Editing a helical minibinder against a DUF4166 protein

The binder covers a largely hydrophobic surface of a DUF4166 domain-containing protein from the Rhizobium/Agrobacterium group. On this surface, a helix with exposed leucine and aromatic side chains lies beside short pieces of strand and a loop rich in phenylalanine and proline. The binder has 74 residues and meets the target with two helices.

Target sequence: MTATDLSLYERALGKASFDDLPAAIRALHDRRSEKRFTGLATVRRRYGLFGHLIGWLFGFPHTGEGIPTSVEITRTQDGETWERRFGDQVLRSSLSLPADGKPGRITESLGGVSFDIDLDARLGRLYYPVGLARIGRFPLPWFLTPRSDTVEHLTGDDRFYFSVKVDLPFVGHLVTYEGWLLDASEGNGEPSDRISIALP

Starting binder sequence: GGDGGITEEILEIILEAIFSLIDLIAKQVEKLAEEEDDDDDDDEEREARENAIEAGSFLIVILLIVAKYIAENR

The predicted pose of the binder on its target:
């Protein structure tokens, strides 16, 4: 009934599709009000001035190998906020259900740029294809809308693994990054409360 | 009081103008990109077209960064 009863991802994917995801993926996207995950990432970003500007525009992490990485997720009234750290770089975004109400879709906003993401959960993996990017009500040109081959999955040791590959039609590769995360939430293993918390 | 409403309206008009310019430049980039698929061009013509596509794309990215700043501060 309330947002505290279901997570953003449960609402977007539907309960059945969410529950079919592996436990490590569900842990990132579960109902807990505050979550923290830590791990390592390796990032290769397009070299040159254009790559730097577009990475600034879209919020890509900087190139590096074995970068200490963390993700802090806080539930909000409208969805979630994510604070991702790649070494000294901090990337903040907010995630919500889309205004158009399309099933399976979430909207991620990072620094005034919004991305519609048609989540696709299948075969133990969670895919993040980008459908539209916009600033306010204005869509970006299609050839500057990032094409994302992003997937969350498990490794052989049941660890959460992510793989991100983004490119553009005429320009080509923008960024590739991959890594792993482990649950580092305060009070790790504490049960999540499914009962709604009164909010103003 | 109403200054916030008027300021927000002016910023929206500015965003509309920026995106009108982006659309114009984007149409030129698309046109050049369609011509780039033609393998009959010589090396000088191909390089000039590729440079123009890059320049147009670069200009649009700068305009998008300006728009991003405006959108963040509305």
């Amino acid at each position: 009934m309330t947002a505290t009863d279901l997570s953003l991802y449960e609402r977007a994917l539907g309960k059945a599709s969410f529950d079919d995801l592996p436990a490590a993926i569900r842990a990132l996207h579960d109902r807990r009000s505050e979550k923290r995950f830590t791990g390592l990432a390796t990032v290769r970003r397009r070299y040159g001035l254009f790559g730097h500007l577009i990475g600034w525009l879209f919020g890509f992490p900087h190139t590096g190998e074995g970068i200490p990485t963390s993700v802090e997720i806080t539930r909000t009234q409208d969805g979630e906020t994510w604070e991702r750290r790649f070494g000294d770089q901090v990337l903040r975004s907010s995630l919500s259900l889309p205004a158009d109400g399309k099933p399976g879709r979430i909207t991620e906003s990072l620094g005034g740029v919004s991305f519609d993401i048609d989540l696709d959960a299948r075969l133990g993996r969670l895919y993040y294809p980008v459908g539209l990017a916009r600033i306010g009500r204005f869509p970006l040109p299609w050839f500057l809308t990032p094409r994302s081959d992003t997937v969350e999955h498990l490794t052989g040791d049941d660890r959460f693994y992510f793989s991100v590959k983004v490119d553009l039609p005429f320009v080509g590769h923008l960024v590739t990054y991959e890594g792993w995360l482990l649950d580092a939430s305060e009070g790790n293993g504490e049960p999540s409360d499914r009962i709604s918390i009164a909010l103003p | 009081g109403g200054d916030g409403g008027i300021t927000e309206e002016i910023l929206e008009i500015i965003l509309e103008a920026i995106f009108s310019l982006i659309d114009l430049i984007a149409k030129q980039v698309e046109k050049l990109a369609e011509e780039e698929d033609d393998d009959d061009d010589d090396d000088e013509e191909r390089e000039a077209r590729e440079n123009a596509i890059e320049a147009g794309s670069f200009l649009i990215v700068i305009l998008l960064i300006v728009a991003k700043y405006i959108a963040e501060n509305r």

All structures and binding outcomes here are computational predictions, with no experimental measurements behind them. Each round makes one or more edits to the parent, the best design so far, and is compared with it.

Round 1. A26S, in the binder's first helix, leaves predicted binding about the same. Alanine touches the target's P141 and F143, while serine keeps only F143. The position seems to tolerate a small polar side chain, but the edit is not kept.

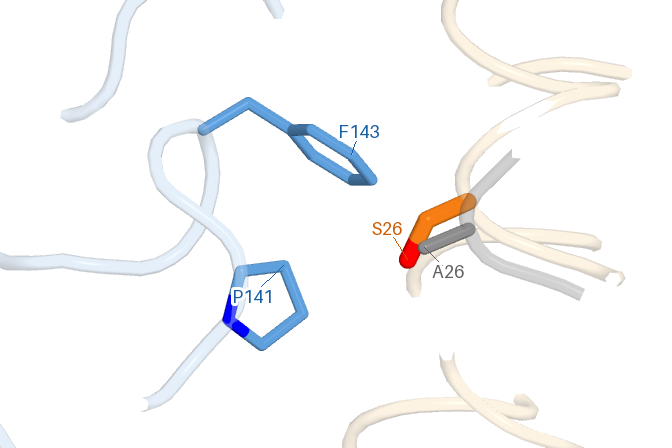
A26S beside target P141 and F143, with the old side chain in gray, the new one in orange and target residues in blue. These views use one predicted model apiece and draw its polar contacts as dashes; the text goes by what most predictions agree on, which may be fewer bonds.

Round 2. E12Q+A26F+S57V+A67E ranks far worse. In the parent, binder E12 forms a salt bridge with target R137, and binder A26, S57 and A67 lie against target P141/F143, F50 and I135, respectively. The variant cannot be placed reliably on the target, so its contacts are unknown. Added bulk at 26 or a charge beside I135 could be responsible, but the four edits cannot be separated.

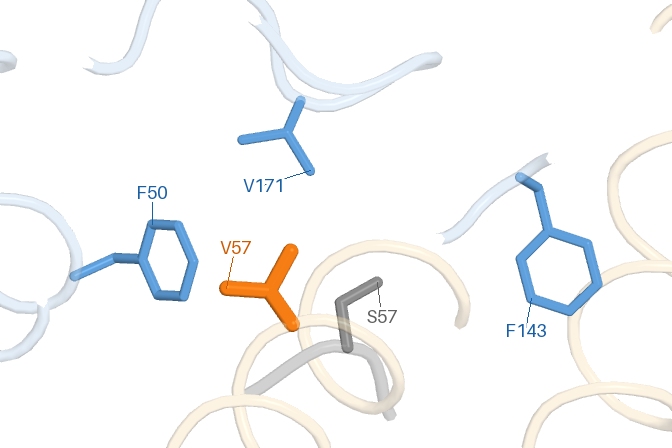
S57V with target F50, F143 and V171.

Round 3. L64Q brings a large predicted loss. This leucine in the binder's second helix sits among target L57, I135 and L140, and with glutamine no dependable binding pose emerges. The likely cost is putting an amide, which needs hydrogen-bond partners, among purely hydrocarbon side chains.

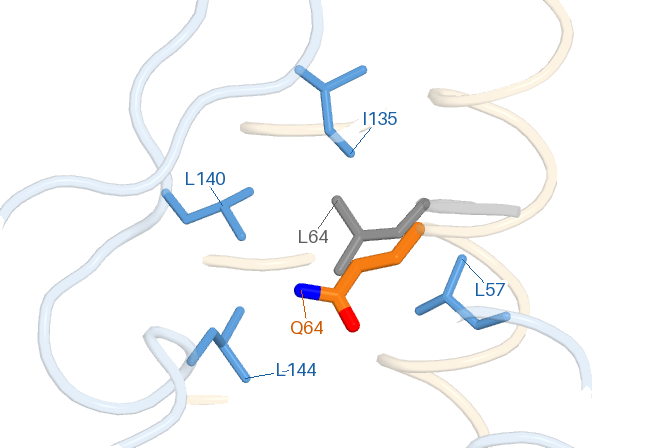
L64Q among target L57, I135, L140 and L144.

Round 4. V29F is a much poorer predicted binder. The valine, on the first helix, rests against target F143, while the variant's position on the target is too uncertain to read. Both side chains are hydrophobic, so the larger ring may simply lack room.

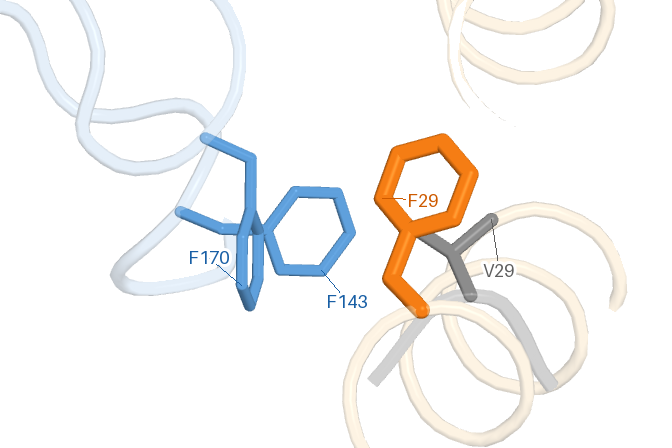
V29F near target F143 and F170.

Round 5. F19L+S57K+F58L+R74K ranks far below the parent. Before the edits, binder F19 touches target I135 and F138, binder S57 touches target F50, and binder F58 covers target L49, F50 and L53. The binder's terminal R74 has no lasting contact. No trustworthy complex is predicted afterward. Two rings are removed and a charge arrives beside a hydrophobic patch, and the loss cannot be assigned to any one change.

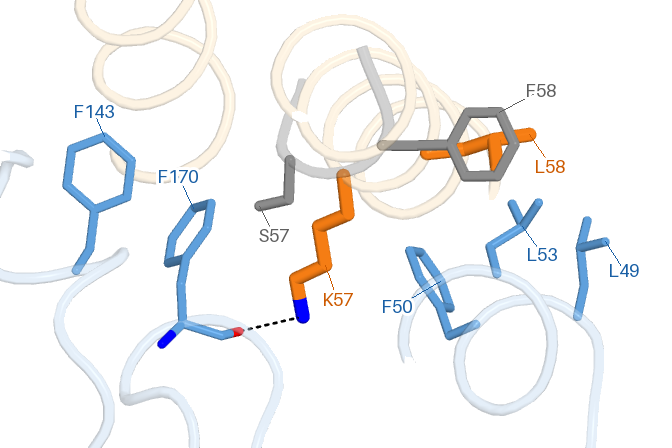
F58L and S57K with target L49, F50, L53, F143 and F170.

Round 6. G56K gives a predicted gain. Neither glycine nor lysine at this second-helix position makes a persistent contact with the target, and the one change elsewhere is that binder E30 stops packing against target W142. The contacts do not explain the gain, though lysine favors a helix more than glycine does and may steady the binder. G56K joins the parent.

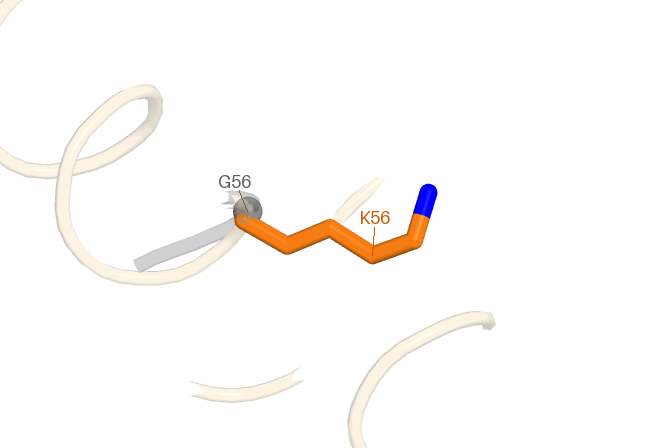
G56K, with no target residue close enough to be drawn.

Round 7. F58M is a better predicted binder. Methionine reaches the same residues of the target helix as phenylalanine, L49, F50 and L53, and binder I62 now meets target L53 as well. A flexible hydrophobic chain may let the two helices settle together more easily than a rigid ring does. The edit is carried forward.

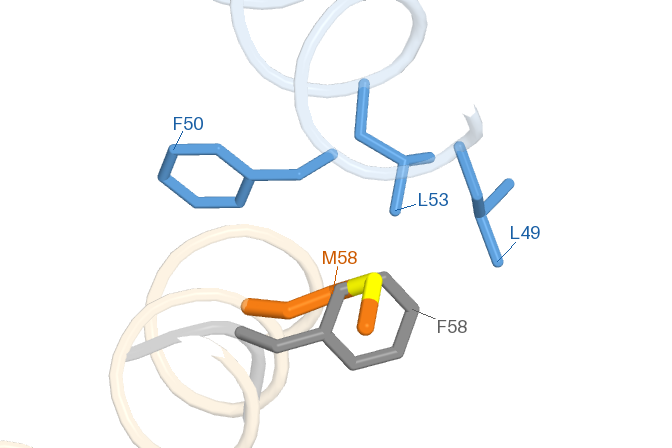
F58M against target L49, F50 and L53.

Round 8. A17L makes no real difference to the ranking. This first-helix position has no regular contact with the target as either alanine or leucine, so the extra hydrophobic bulk appears to go unused. The parent keeps alanine.

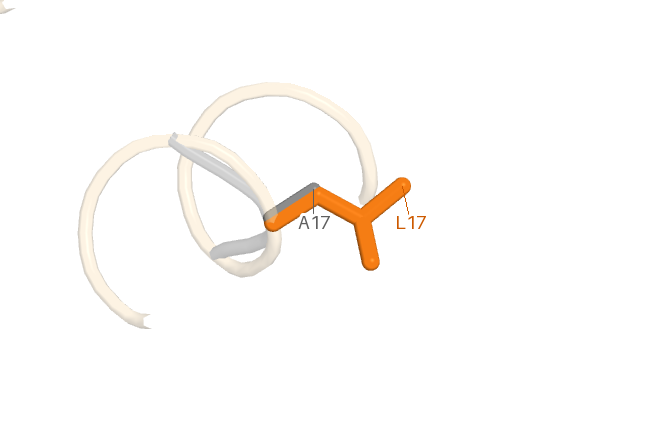
A17L, with no target residue near enough to show.

Round 9. A26S+I65M+Y69I+A71V ranks better. Binder S26 again touches only target F143. On the second helix, M65 retains the isoleucine's contacts with target L53, W56 and L57, and I69 takes over from tyrosine against target W56. Binder A71 only grazes target G112 and I135, whereas V71 sits against both and reaches G136.

Elsewhere, binder K68 gains contact with target W56, binder E72 hydrogen-bonds to the backbone of target G112, and binder F19 loses target I135. Since A26S alone is neutral on an earlier parent, a closer fit at the end of the second helix is a plausible explanation, but no single edit can be credited. All four enter the parent.

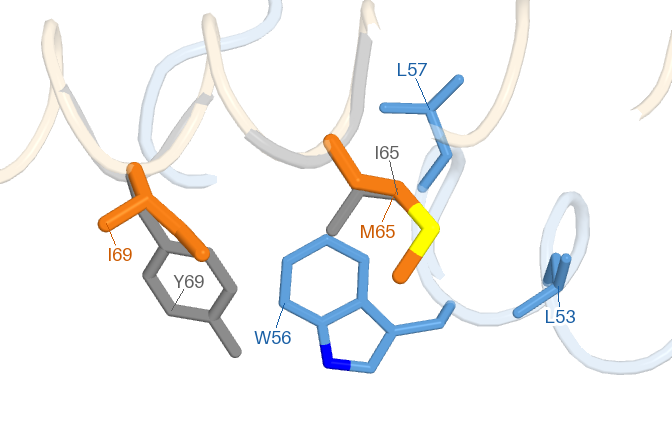
I65M and Y69I with target L53, W56 and L57.

Round 10. With F19A, the design is a far poorer predicted binder. Alanine still touches target F138 from the first helix, but a methyl group offers much less surface than a phenyl ring, which probably accounts for the drop. At the far end of the binder, E72 also loses its hydrogen bond to target G112.

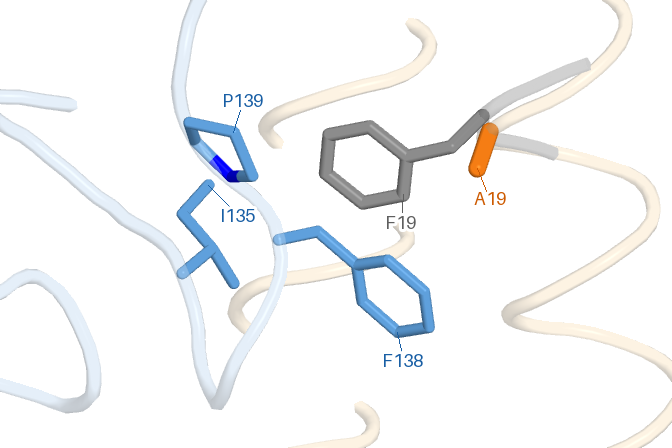
F19A near target I135, F138 and P139.

Round 11. L64M ranks level with the parent. Methionine keeps the contacts with target L57, I135 and L140 and adds L144, while target I135 trades contact with binder A67 for contact with binder F19. Taken with L64Q, this suggests that the site needs hydrophobic character and allows some latitude in shape. Leucine stays.

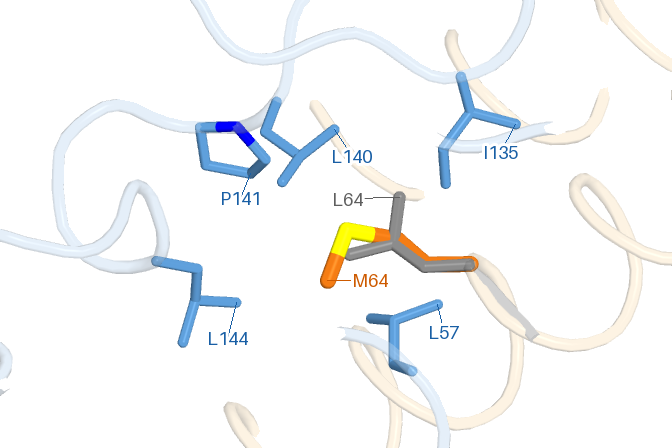
L64M among target L57, I135, L140, P141 and L144.

Round 12. E12D yields neither a predicted gain nor a loss. Near the start of the first helix, glutamate forms a salt bridge with target R137 and lies against it and F138, whereas the shorter aspartate holds no stable contact. This bridge appears dispensable, perhaps because binder E16 also pairs with R137. The parent is unchanged.

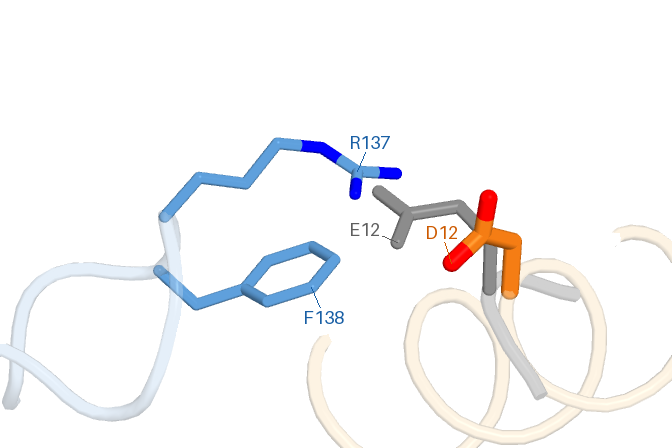
E12D beside target R137 and F138.

Round 13. F19I ranks worse. Isoleucine still meets target F138, but binder E16 loses its contact with that ring and binder E30 loses target F143. Hydrophobicity alone seems insufficient here, and the branched side chain may seat the first helix less well than a flat ring does.

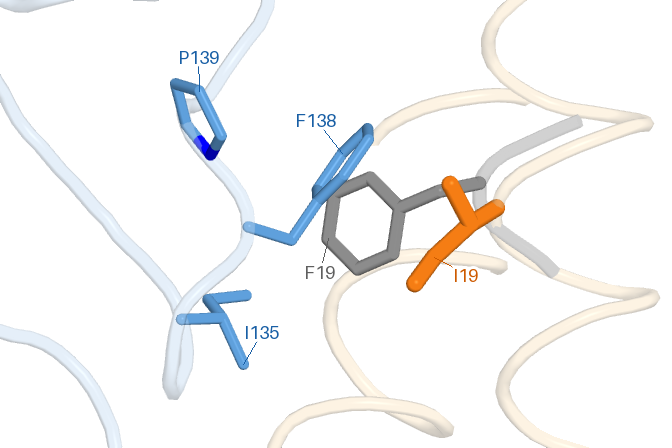
F19I near target I135, F138 and P139.

Round 14. D39G leaves the ranking essentially where it is. The position lies in the acidic loop between the binder's helices and does not engage the target in either form. One charge fewer seems to matter little there, and the edit is dropped.

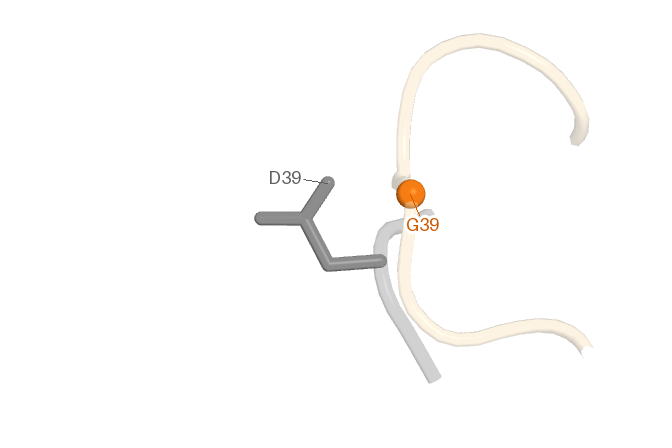
D39G, with no target residue within drawing range.

Round 15. F19L+E54K+L64F+A67L produces a large predicted loss. Binder L19 keeps contact with target F138. Binder E54 pairs with target R46 and touches F50, whereas K54 puts a positive charge near that arginine and touches target V171. Binder F64 keeps target I135 and L140 but exchanges L57 for P141, and binder position 67 shifts from target I135 to F138.

On the first helix, E12 and E16 both lose their salt bridges to target R137, and L15 loses target F138. Charge repulsion, crowding and the missing ring at 19 could all contribute, in unknown shares.

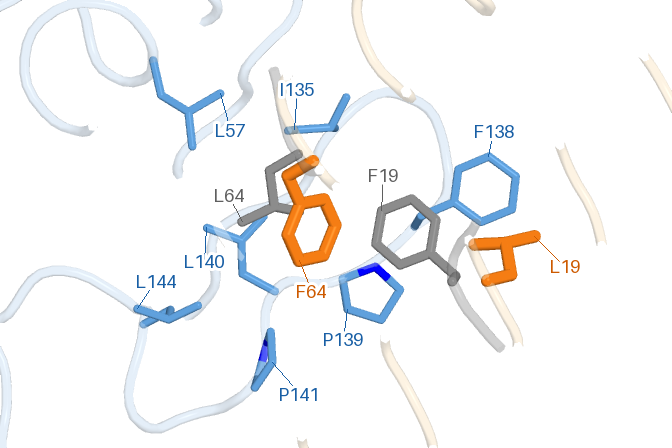
L64F and F19L with target L57, I135, F138, P139, L140, P141 and L144.

Round 16. F19M+S57M+V61Y+I62W also ranks far worse. Binder M19 touches target I135 as well as F138, and binder M57 adds target F143 to F50. Binder Y61 keeps target F50, I54 and L144 but trades L53 for L57 and L168, while binder W62 stays on target L53.

Despite the new contacts, binder I22 loses target P141, binder L64 loses target L140, and the salt bridge from binder E54 to target R46 breaks. Three enlarged side chains may push the second helix out of place, though the simultaneous change at 19 prevents a firm conclusion.

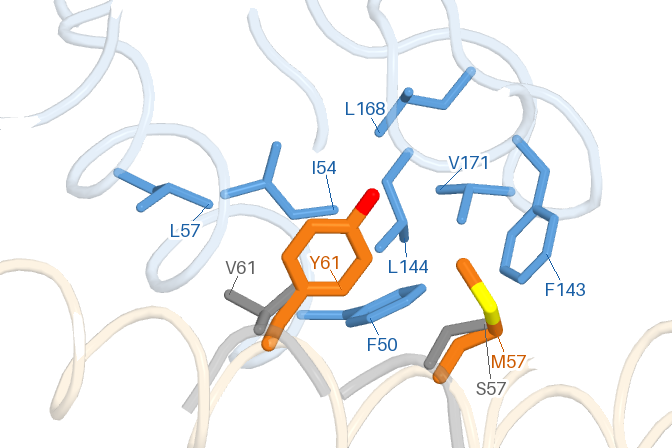
V61Y and S57M with target F50, I54, L57, F143, L144, L168 and V171.

Round 17. F19Y is a poorer predicted binder. Tyrosine maintains contact with target F138, but binder L15 and E16 both lose that residue, and binder A67 loses target I135. The added hydroxyl may disturb the local packing. Alongside F19A and F19I, this points to a preference for the particular size, shape and nonpolar character of phenylalanine.

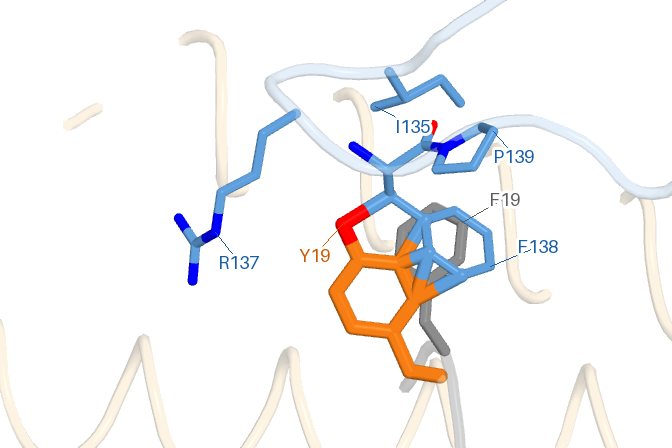
F19Y near target I135, R137, F138 and P139.

Round 18. I60E results in a large predicted loss. From the second helix, glutamate touches target F143 and L144 just as isoleucine does, while binder E30 loses F143. The neighbors are the same, so the probable cost is burying a carboxylate against nonpolar residues that cannot offset its charge.

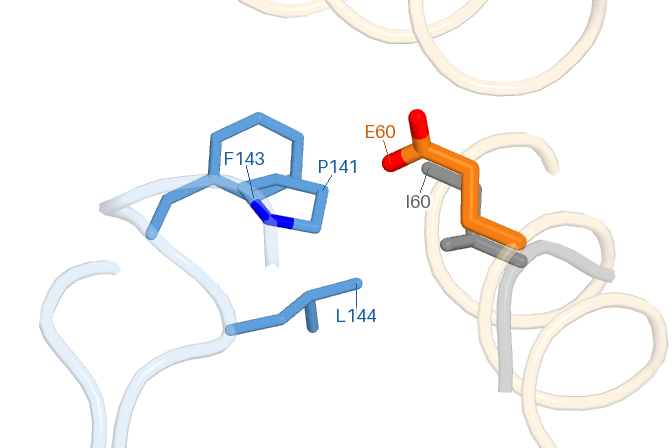
I60E with target P141, F143 and L144.

The best design overall is the one from round 9, which carries A26S+G56K+F58M+I65M+Y69I+A71V. It is a far better predicted binder than the starting design, and its interface is modelled with confidence.

Final binder sequence: GGDGGITEEILEIILEAIFSLIDLISKQVEKLAEEEDDDDDDDEEREARENAIEAKSMLIVILLMVAKIIVENR

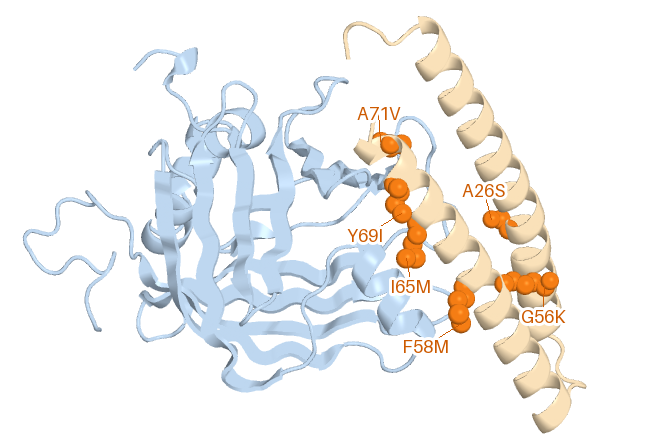
The whole final complex, with the target in pale blue, the binder in pale orange and side chains that differ from the start as orange spheres.

Against this target, the predictions favor medium-sized hydrophobic side chains along the binder's second helix. I60 covers target F143 and L144, V61 bridges the target helix and L144, and leucine or methionine at 64 sits among target L57, I135 and L140. Methionine at 58 is preferred to phenylalanine against target L49, F50 and L53. Binder M65, I69 and V71 extend the interface toward target W56 and G112, although they are supported only as part of a group. Away from the interface, lysine is favored over glycine at binder position 56.

On the first helix, the predictions favor phenylalanine at 19 against target F138, with a compact valine at 29 and alanine or serine at 26 against target F143. Acidic binder residues at 12, 16 and 54 complement target R137 and R46, though the bridge from 12 can be lost at no evident predicted cost.

The clearest things to avoid are charge at binder position 60, a polar side chain at 64, a large ring at 29 and replacement of F19. A positive charge facing target R46 and several bulky additions at once also look unfavorable, but that evidence comes only from combined edits.